This is the target, the UPF0102 protein Csac_2148 from Caldicellulosiruptor saccharolyticus, possibly one domain of it: MNKRELGNSGEEKAVEFLKKMGYEILHRNFRCKLGEVDIIAKEGNTIVFVEVKTRRSLKFGYPSEAITMTKQRHLKRVAEYFVQRQKAKNCMYRFDVVEVYMNVKNEVLDINLIKNAF
This is the binder we start from, a minibinder of 71 residues: MIDRARSLAVADRYWAERWGSRYEVEERLDAYARLPPGGPLALEVTYRYDGRAVRIYVNEAGEVADVRESQ

The site on the target has three parts. A strand, Asp110 to Lys115, runs through the middle and continues into a loop, Asn116 to Phe118. A second loop, Phe60 to Glu65, lies along one side, and a helix contributes Lys20 and Met21. The surface is mixed: greasy at Met21, Leu113, Ile114 and Pro63, positive at the lysines, negative at Asp110 and Glu65.

The binder meets this site mainly with its first strand and the loop that follows. Its Tyr32 forms backbone hydrogen bonds with target Leu113 and Lys115, so the two strands pair, and its side chain lies against Pro63, Asn112 and Ile114. Binder Arg34 continues the backbone bonding at Lys115 and Asn116. Around this core, Leu29 touches Met21, Ala31 touches Leu113, Leu41 touches Pro63, and Glu44 forms a salt bridge with Lys115.

All structures and binding outcomes here are computed by a model, not measured in a laboratory. Each design below changes the parent sequence, meaning the best design so far, and replaces it only if it is predicted to bind better. Try to guess each outcome before reading it.

The first design is L29M+A33G+E44N. In the parent sequence, Leu29 on strand 1 rests on target Met21, Ala33 on the same strand only grazes Lys115, and Glu44 on strand 2 holds Lys115 through a salt bridge. The L29M+A33G+E44N variant of the binder is predicted to lose affinity, so the parent sequence stays. The model gives no reliable placement for the variant, so its new contacts cannot be read. Asparagine carries no charge to pair with Lys115, which may contribute, but three mutations arrive together and none can be singled out.

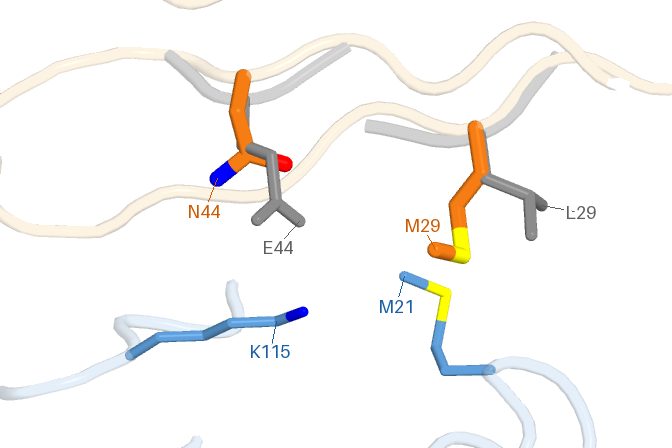
Close-up of L29M and E44N, with the variant laid onto the parent's pose: old side chains gray, new ones orange, target Met21 and Lys115 blue. Dashes in these pictures mark polar contacts in a single prediction; the text counts only contacts that most of the models share.

The next design is L41A. Leu41 sits in the loop after strand 1 and rests on target Pro63. The L41A variant is built from the parent sequence. Toward the target, it is predicted to be much the weaker binder, and it is not carried forward. Its pose is too uncertain to list contacts. Alanine is nonpolar too but much smaller, so a likely reason is the loss of greasy surface against Pro63.

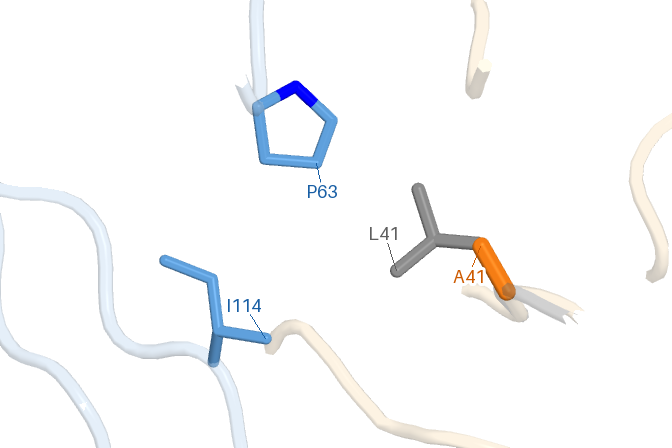
Close-up of L41A, with the variant laid onto the parent's pose, beside target Pro63 and Ile114.

Now R34P. Arg34 begins the loop after strand 1. Its backbone hydrogen bonds with target Lys115 and Asn116, and the residue also lies against Asn116 and Ala117. Of the two, the parent sequence and the R34P variant, the better binder of the target is predicted to be the parent sequence, by a wide margin. No dependable pose comes with the variant. Proline has less capacity for backbone hydrogen bonding than other residues, which probably matters at a position that relies on it.

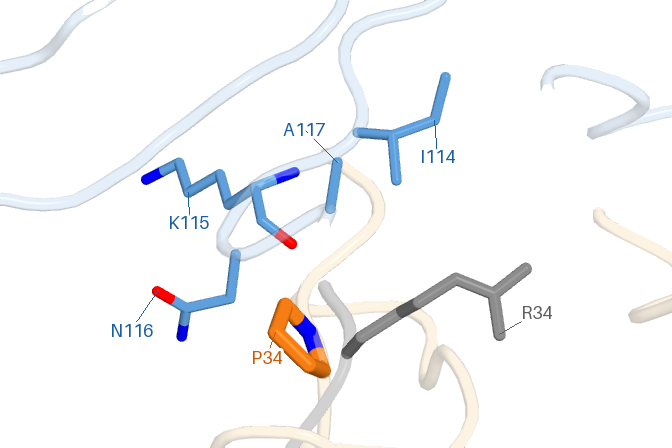
Close-up of R34P, with the variant laid onto the parent's pose, near target Ile114, Lys115, Asn116 and Ala117.

The next design is D30Y. Asp30 is on strand 1 and makes only slight contact with target Met21. The D30Y variant of the binder is predicted to gain affinity, and it becomes the parent sequence. Tyr30 makes light contact with target Phe17, Met21 and Asp110. The mutation removes a negative charge from the neighborhood of the negative Asp110, which may be part of the benefit.

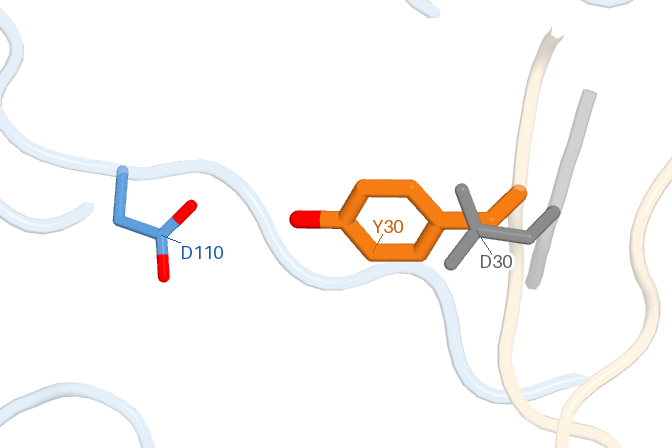
Close-up of D30Y, with target Asp110.

With Tyr30 in place, the next design is L29F. Leu29, next door on strand 1, rests on target Met21. The L29F variant is built from the parent sequence. Toward the target, it is predicted to be neither stronger nor weaker, and the parent sequence stays. Phe29 still rests on Met21. Both side chains are large and nonpolar, so either seems able to fill this role.

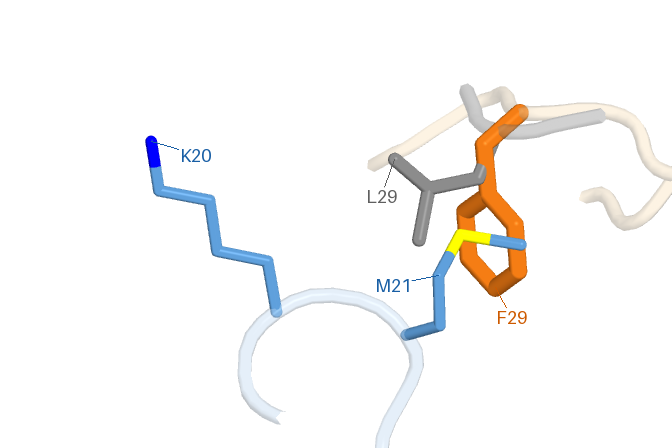
Close-up of L29F, with target Lys20 and Met21.

Next comes A33V. Ala33, toward the end of strand 1, just grazes target Lys115. Of the two, the parent sequence and the A33V variant, the better binder of the target is predicted to be the variant, which is carried forward. Val33 now makes firm contact with Lys115, and the neighboring Ala31 gains contact with the same lysine. Valine offers more nonpolar surface than alanine, which can cover the carbon chain of a lysine; that is a reasonable explanation.

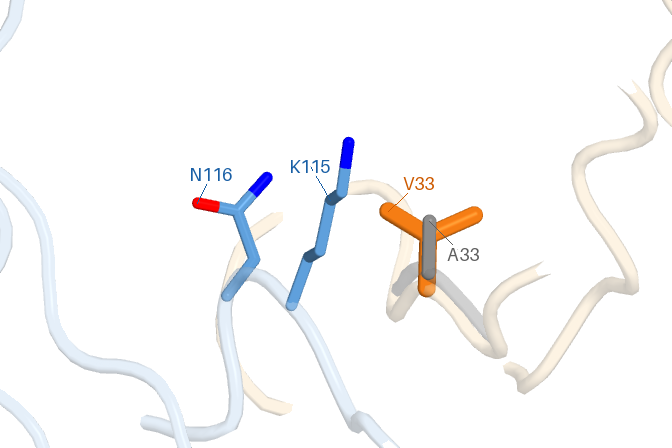
Close-up of A33V, with target Lys115 and Asn116.

The next design is A31Y. Ala31, in the middle of strand 1, lies against target Leu113 and Lys115. The A31Y variant of the binder is predicted to lose a great deal of affinity, so Ala31 stays. Tyr31 keeps both contacts, adds Met21, and even forms a hydrogen bond to Lys115. Elsewhere, Leu29 lets go of Met21 and Glu44 loses its salt bridge with Lys115, although binder Arg55 no longer sits close to that like-charged lysine. The likely reason is size: the bulky ring seems to displace good neighbors.

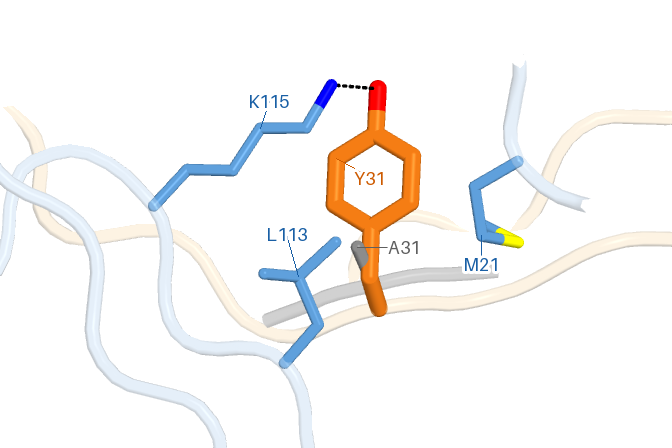
Close-up of A31Y, with target Met21, Leu113 and Lys115.

Now R34E+L35P+R48Y. Arg34 has the backbone bonds to target Lys115 and Asn116 described earlier, along with its contacts at Asn116 and Ala117. Leu35, next in the loop, brushes Asn116, and Arg48 on strand 2 brushes Met21. The R34E+L35P+R48Y variant is built from the parent sequence. Toward the target, it is predicted to be far the weaker binder, and it is dropped. The pose is not trustworthy enough to show what replaces the old contacts. Glutamate reverses the charge at position 34, but the design does not tell us which of the three mutations does the harm.

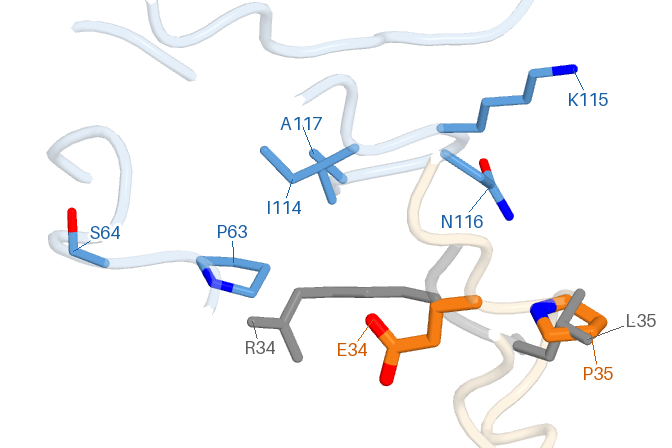
Close-up of R34E and L35P, with target Pro63, Ser64, Ile114, Lys115, Asn116 and Ala117.

The next design is Y49F. Tyr49 is on strand 2 and has no lasting contact with the target. Of the two, the parent sequence and the Y49F variant, the better binder of the target is predicted to be neither, and the parent sequence stays. Phe49 has no lasting contact either. Removing one hydroxyl away from the interface would be expected to matter little.

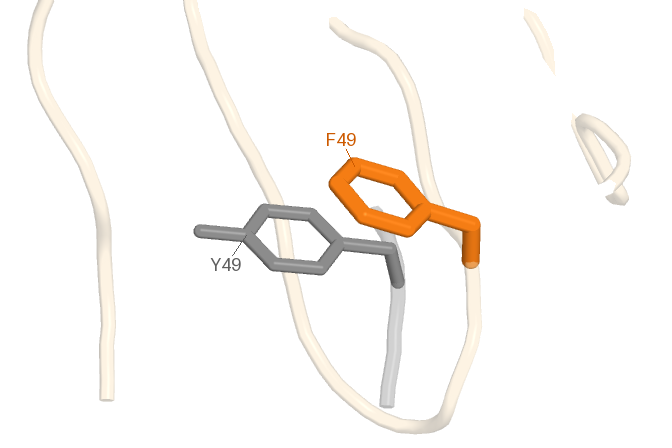
Close-up of Y49F, where no target residue is near enough to be drawn.

Next is Y32R. Tyr32, at the center of strand 1, pairs its backbone with target Leu113 and Lys115 and lays its side chain on Pro63, Asn112 and Ile114. The Y32R variant of the binder is predicted to lose affinity heavily, so Tyr32 stays. Arg32 keeps the backbone bonds and the contact with Ile114 but gives up Pro63 and Asn112. Binder Met1 also loses Tyr62, while Tyr30 gains a hydrogen bond to Asp110. Strand pairing alone is evidently not enough in the model; the aromatic surface that tyrosine lays on Pro63 probably counts as well.

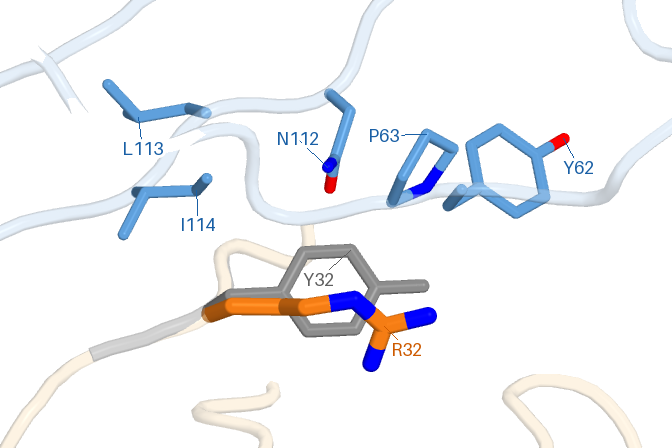
Close-up of Y32R, with target Tyr62, Pro63, Asn112, Leu113 and Ile114.

The next design, A31W, returns to Ala31 and its contacts with target Leu113 and Lys115. The A31W variant is built from the parent sequence. Toward the target, it is predicted to be the weaker binder by far, and it is not kept. The model does not settle on a pose. Tryptophan is the largest side chain of all, so crowding is again the simplest inference.

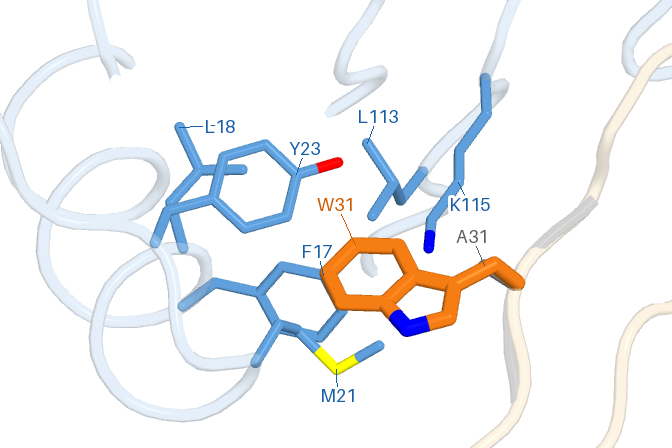
Close-up of A31W, with the variant laid onto the parent's pose, near target Phe17, Leu18, Met21, Tyr23, Leu113 and Lys115.

Now R4L. Arg4 is on helix 1, away from the strand, and in the current parent sequence it forms a salt bridge with target Asp110 and a hydrogen bond to Asn112. Of the two, the parent sequence and the R4L variant, the better binder of the target is predicted to be the parent sequence, and the gap is large. The variant's pose is unclear. Leucine has neither charge nor hydrogen-bonding groups in its side chain, so it cannot replace either interaction.

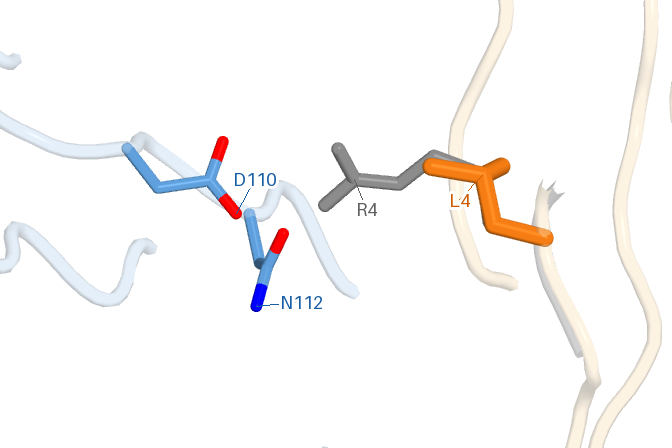
Close-up of R4L, with the variant laid onto the parent's pose, near target Asp110 and Asn112.

The next design, R4E, changes the same arginine, with the same partners, Asp110 and Asn112. The R4E variant of the binder is predicted to lose much of its affinity, and Arg4 stays. Again there is no pose to rely on. Glutamate is polar, but its negative charge would be expected to repel Asp110 rather than attract it.

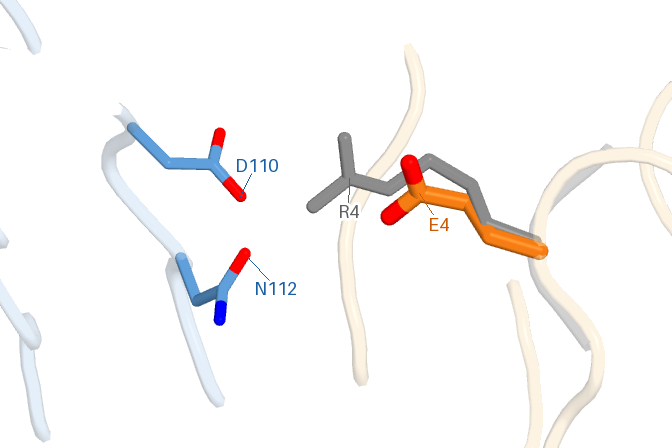
Close-up of R4E, with the variant laid onto the parent's pose, near target Asp110 and Asn112.

Next is M1Q+G39E+R52Q. Met1, at the start of the chain, lies against target Tyr62. Gly39, in the loop after strand 1, and Arg52, on strand 3, have no lasting contact with the target. The M1Q+G39E+R52Q variant is built from the parent sequence. Toward the target, it is predicted to be the stronger binder, and all three mutations are carried forward. None of the new residues holds a lasting contact. Arg34 also loses its contact with Ala117, and Gly38 its backbone hydrogen bond with Asn116. The contacts therefore do not explain the gain, and the three mutations cannot be separated.

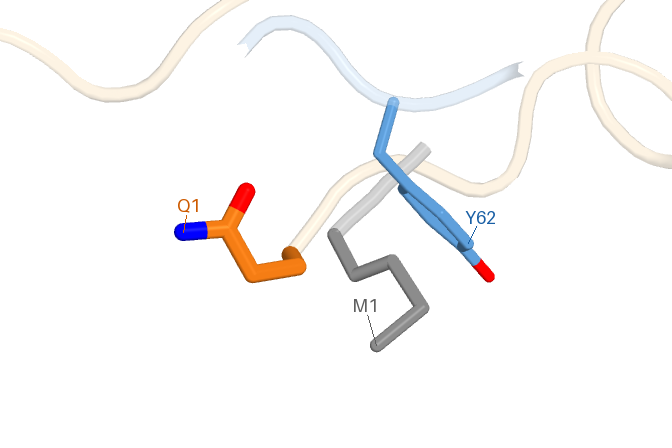
Close-up of M1Q, with target Tyr62.

The next design is L41M, at the loop leucine that rests on target Pro63. Of the two, the parent sequence and the L41M variant, the better binder of the target is predicted to be the parent sequence, so Leu41 stays. Met41 still touches Pro63, but binder Arg34 loses a salt bridge with Glu65 that the parent sequence has. Losing that pairing of opposite charges may account for the drop.

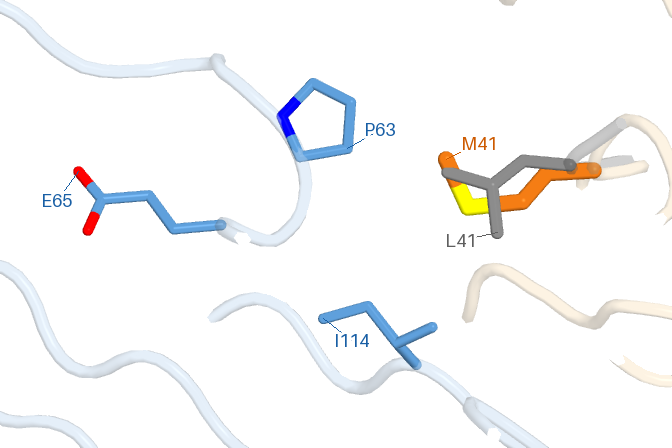
Close-up of L41M, with target Pro63, Glu65 and Ile114.

Now A31L, once more at the strand alanine that touches target Leu113 and Lys115. The A31L variant of the binder is predicted to lose affinity by a large amount, and it is set aside. Leu31 keeps both contacts, and Tyr32 gains one with Leu113. In exchange, Leu29 loses its contact with Lys20, and Arg34 its salt bridge with Glu65. Leucine is nonpolar like alanine, so the extra bulk is the likelier problem.

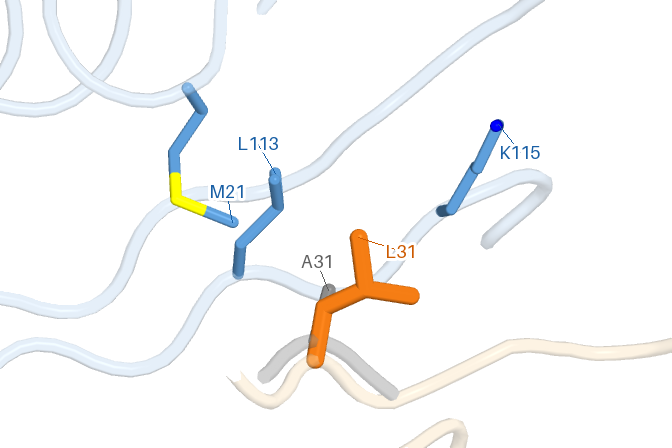
Close-up of A31L, with target Met21, Leu113 and Lys115.

The next design is I2F+L29M+P37T. Ile2, near the start of the chain, brushes target Tyr62. Leu29 rests on Lys20 and Met21, and Pro37, in the loop after strand 1, lies against Asn116 and Phe118. The I2F+L29M+P37T variant is built from the parent sequence. Toward the target, it is predicted to be much the weaker binder, and the parent sequence stays. Phe2 makes fuller contact with Tyr62, Met29 keeps both of its partners, and Tyr30 gains a hydrogen bond to Asp110. Thr37, however, has no lasting contact. The loss of proline's nonpolar surface there is a plausible cause, though the design does not isolate it.

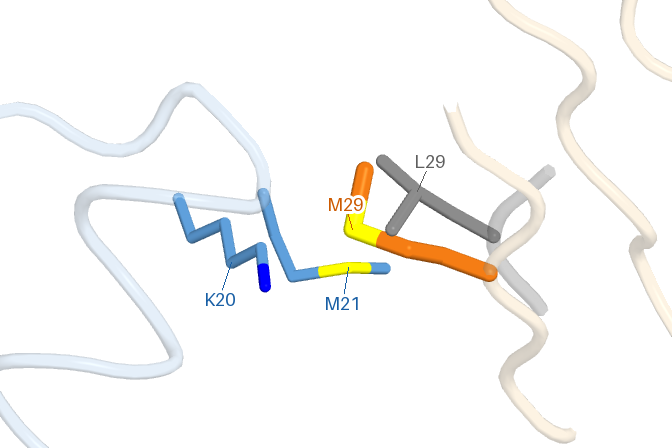
Close-up of L29M, with target Lys20 and Met21.

Next is R4H. Arg4 on helix 1 now touches target Gly61 as well, besides its salt bridge with Asp110 and its hydrogen bond to Asn112. Of the two, the parent sequence and the R4H variant, the better binder of the target is predicted to be the parent sequence, and Arg4 stays. His4 has no lasting contact, and the side chain of Tyr32 loses its hydrogen bond to the backbone of Gly61. Histidine is smaller and carries at most a weaker positive charge, so it is probably a poor partner for Asp110.

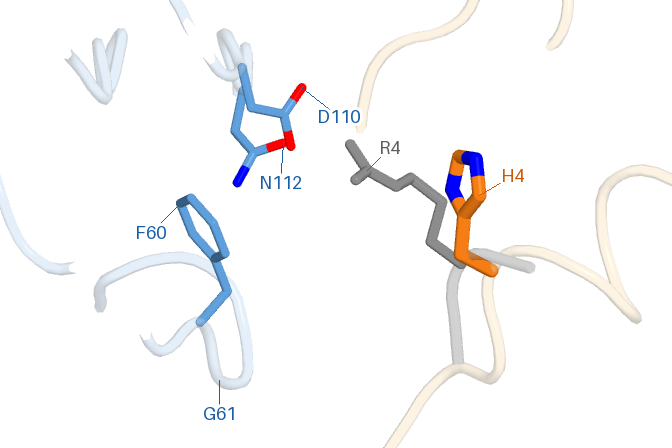
Close-up of R4H, with target Phe60, Gly61, Asp110 and Asn112.

The best design overall is therefore the starting binder with D30Y, A33V and M1Q+G39E+R52Q, predicted to bind far better than the start: QIDRARSLAVADRYWAERWGSRYEVEERLYAYVRLPPGEPLALEVTYRYDGQAVRIYVNEAGEVADVRESQ

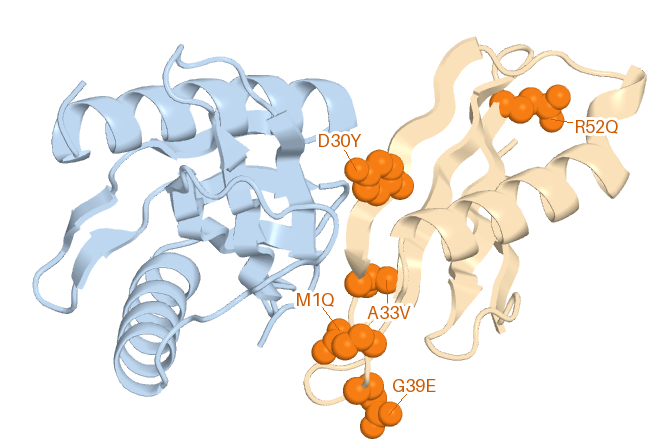
The whole final complex, target pale blue and binder pale orange, with the side chains that differ from the start shown as orange spheres.

What does this target want from a binder? The predictions favor a strand that pairs with Leu113 and Lys115, with Tyr32 at its center; arginine there keeps the pairing and still loses heavily. Position 31, beside it, should stay small, since leucine, tyrosine and tryptophan all cost a great deal. Position 33 gains from valine, which covers Lys115 better than alanine does.

At the edges, position 4 calls for arginine to meet Asp110 and Asn112; leucine, glutamate and histidine all do worse. Position 30 favors tyrosine over aspartate. Position 29 wants a large nonpolar side chain, with leucine and phenylalanine predicted equal. Methionine there appears only in weaker combinations, so it remains unjudged. Position 41 favors leucine against Pro63, with methionine weaker and alanine much weaker.

In the loop, the predictions favor arginine at 34, which bonds through its backbone to Lys115 and Asn116 and through its charge to Glu65. Proline is a poor choice there, and glutamate fails only in company. Pro37 against Asn116 and Phe118, and Glu44 against Lys115, look worth keeping, but their replacements were never tested alone. The gain from M1Q+G39E+R52Q belongs to the set and has no clear explanation in the contacts. Above all, avoid bulk at 31, the loss of positive charge at 4, and anything that disturbs the backbone bonding at 34.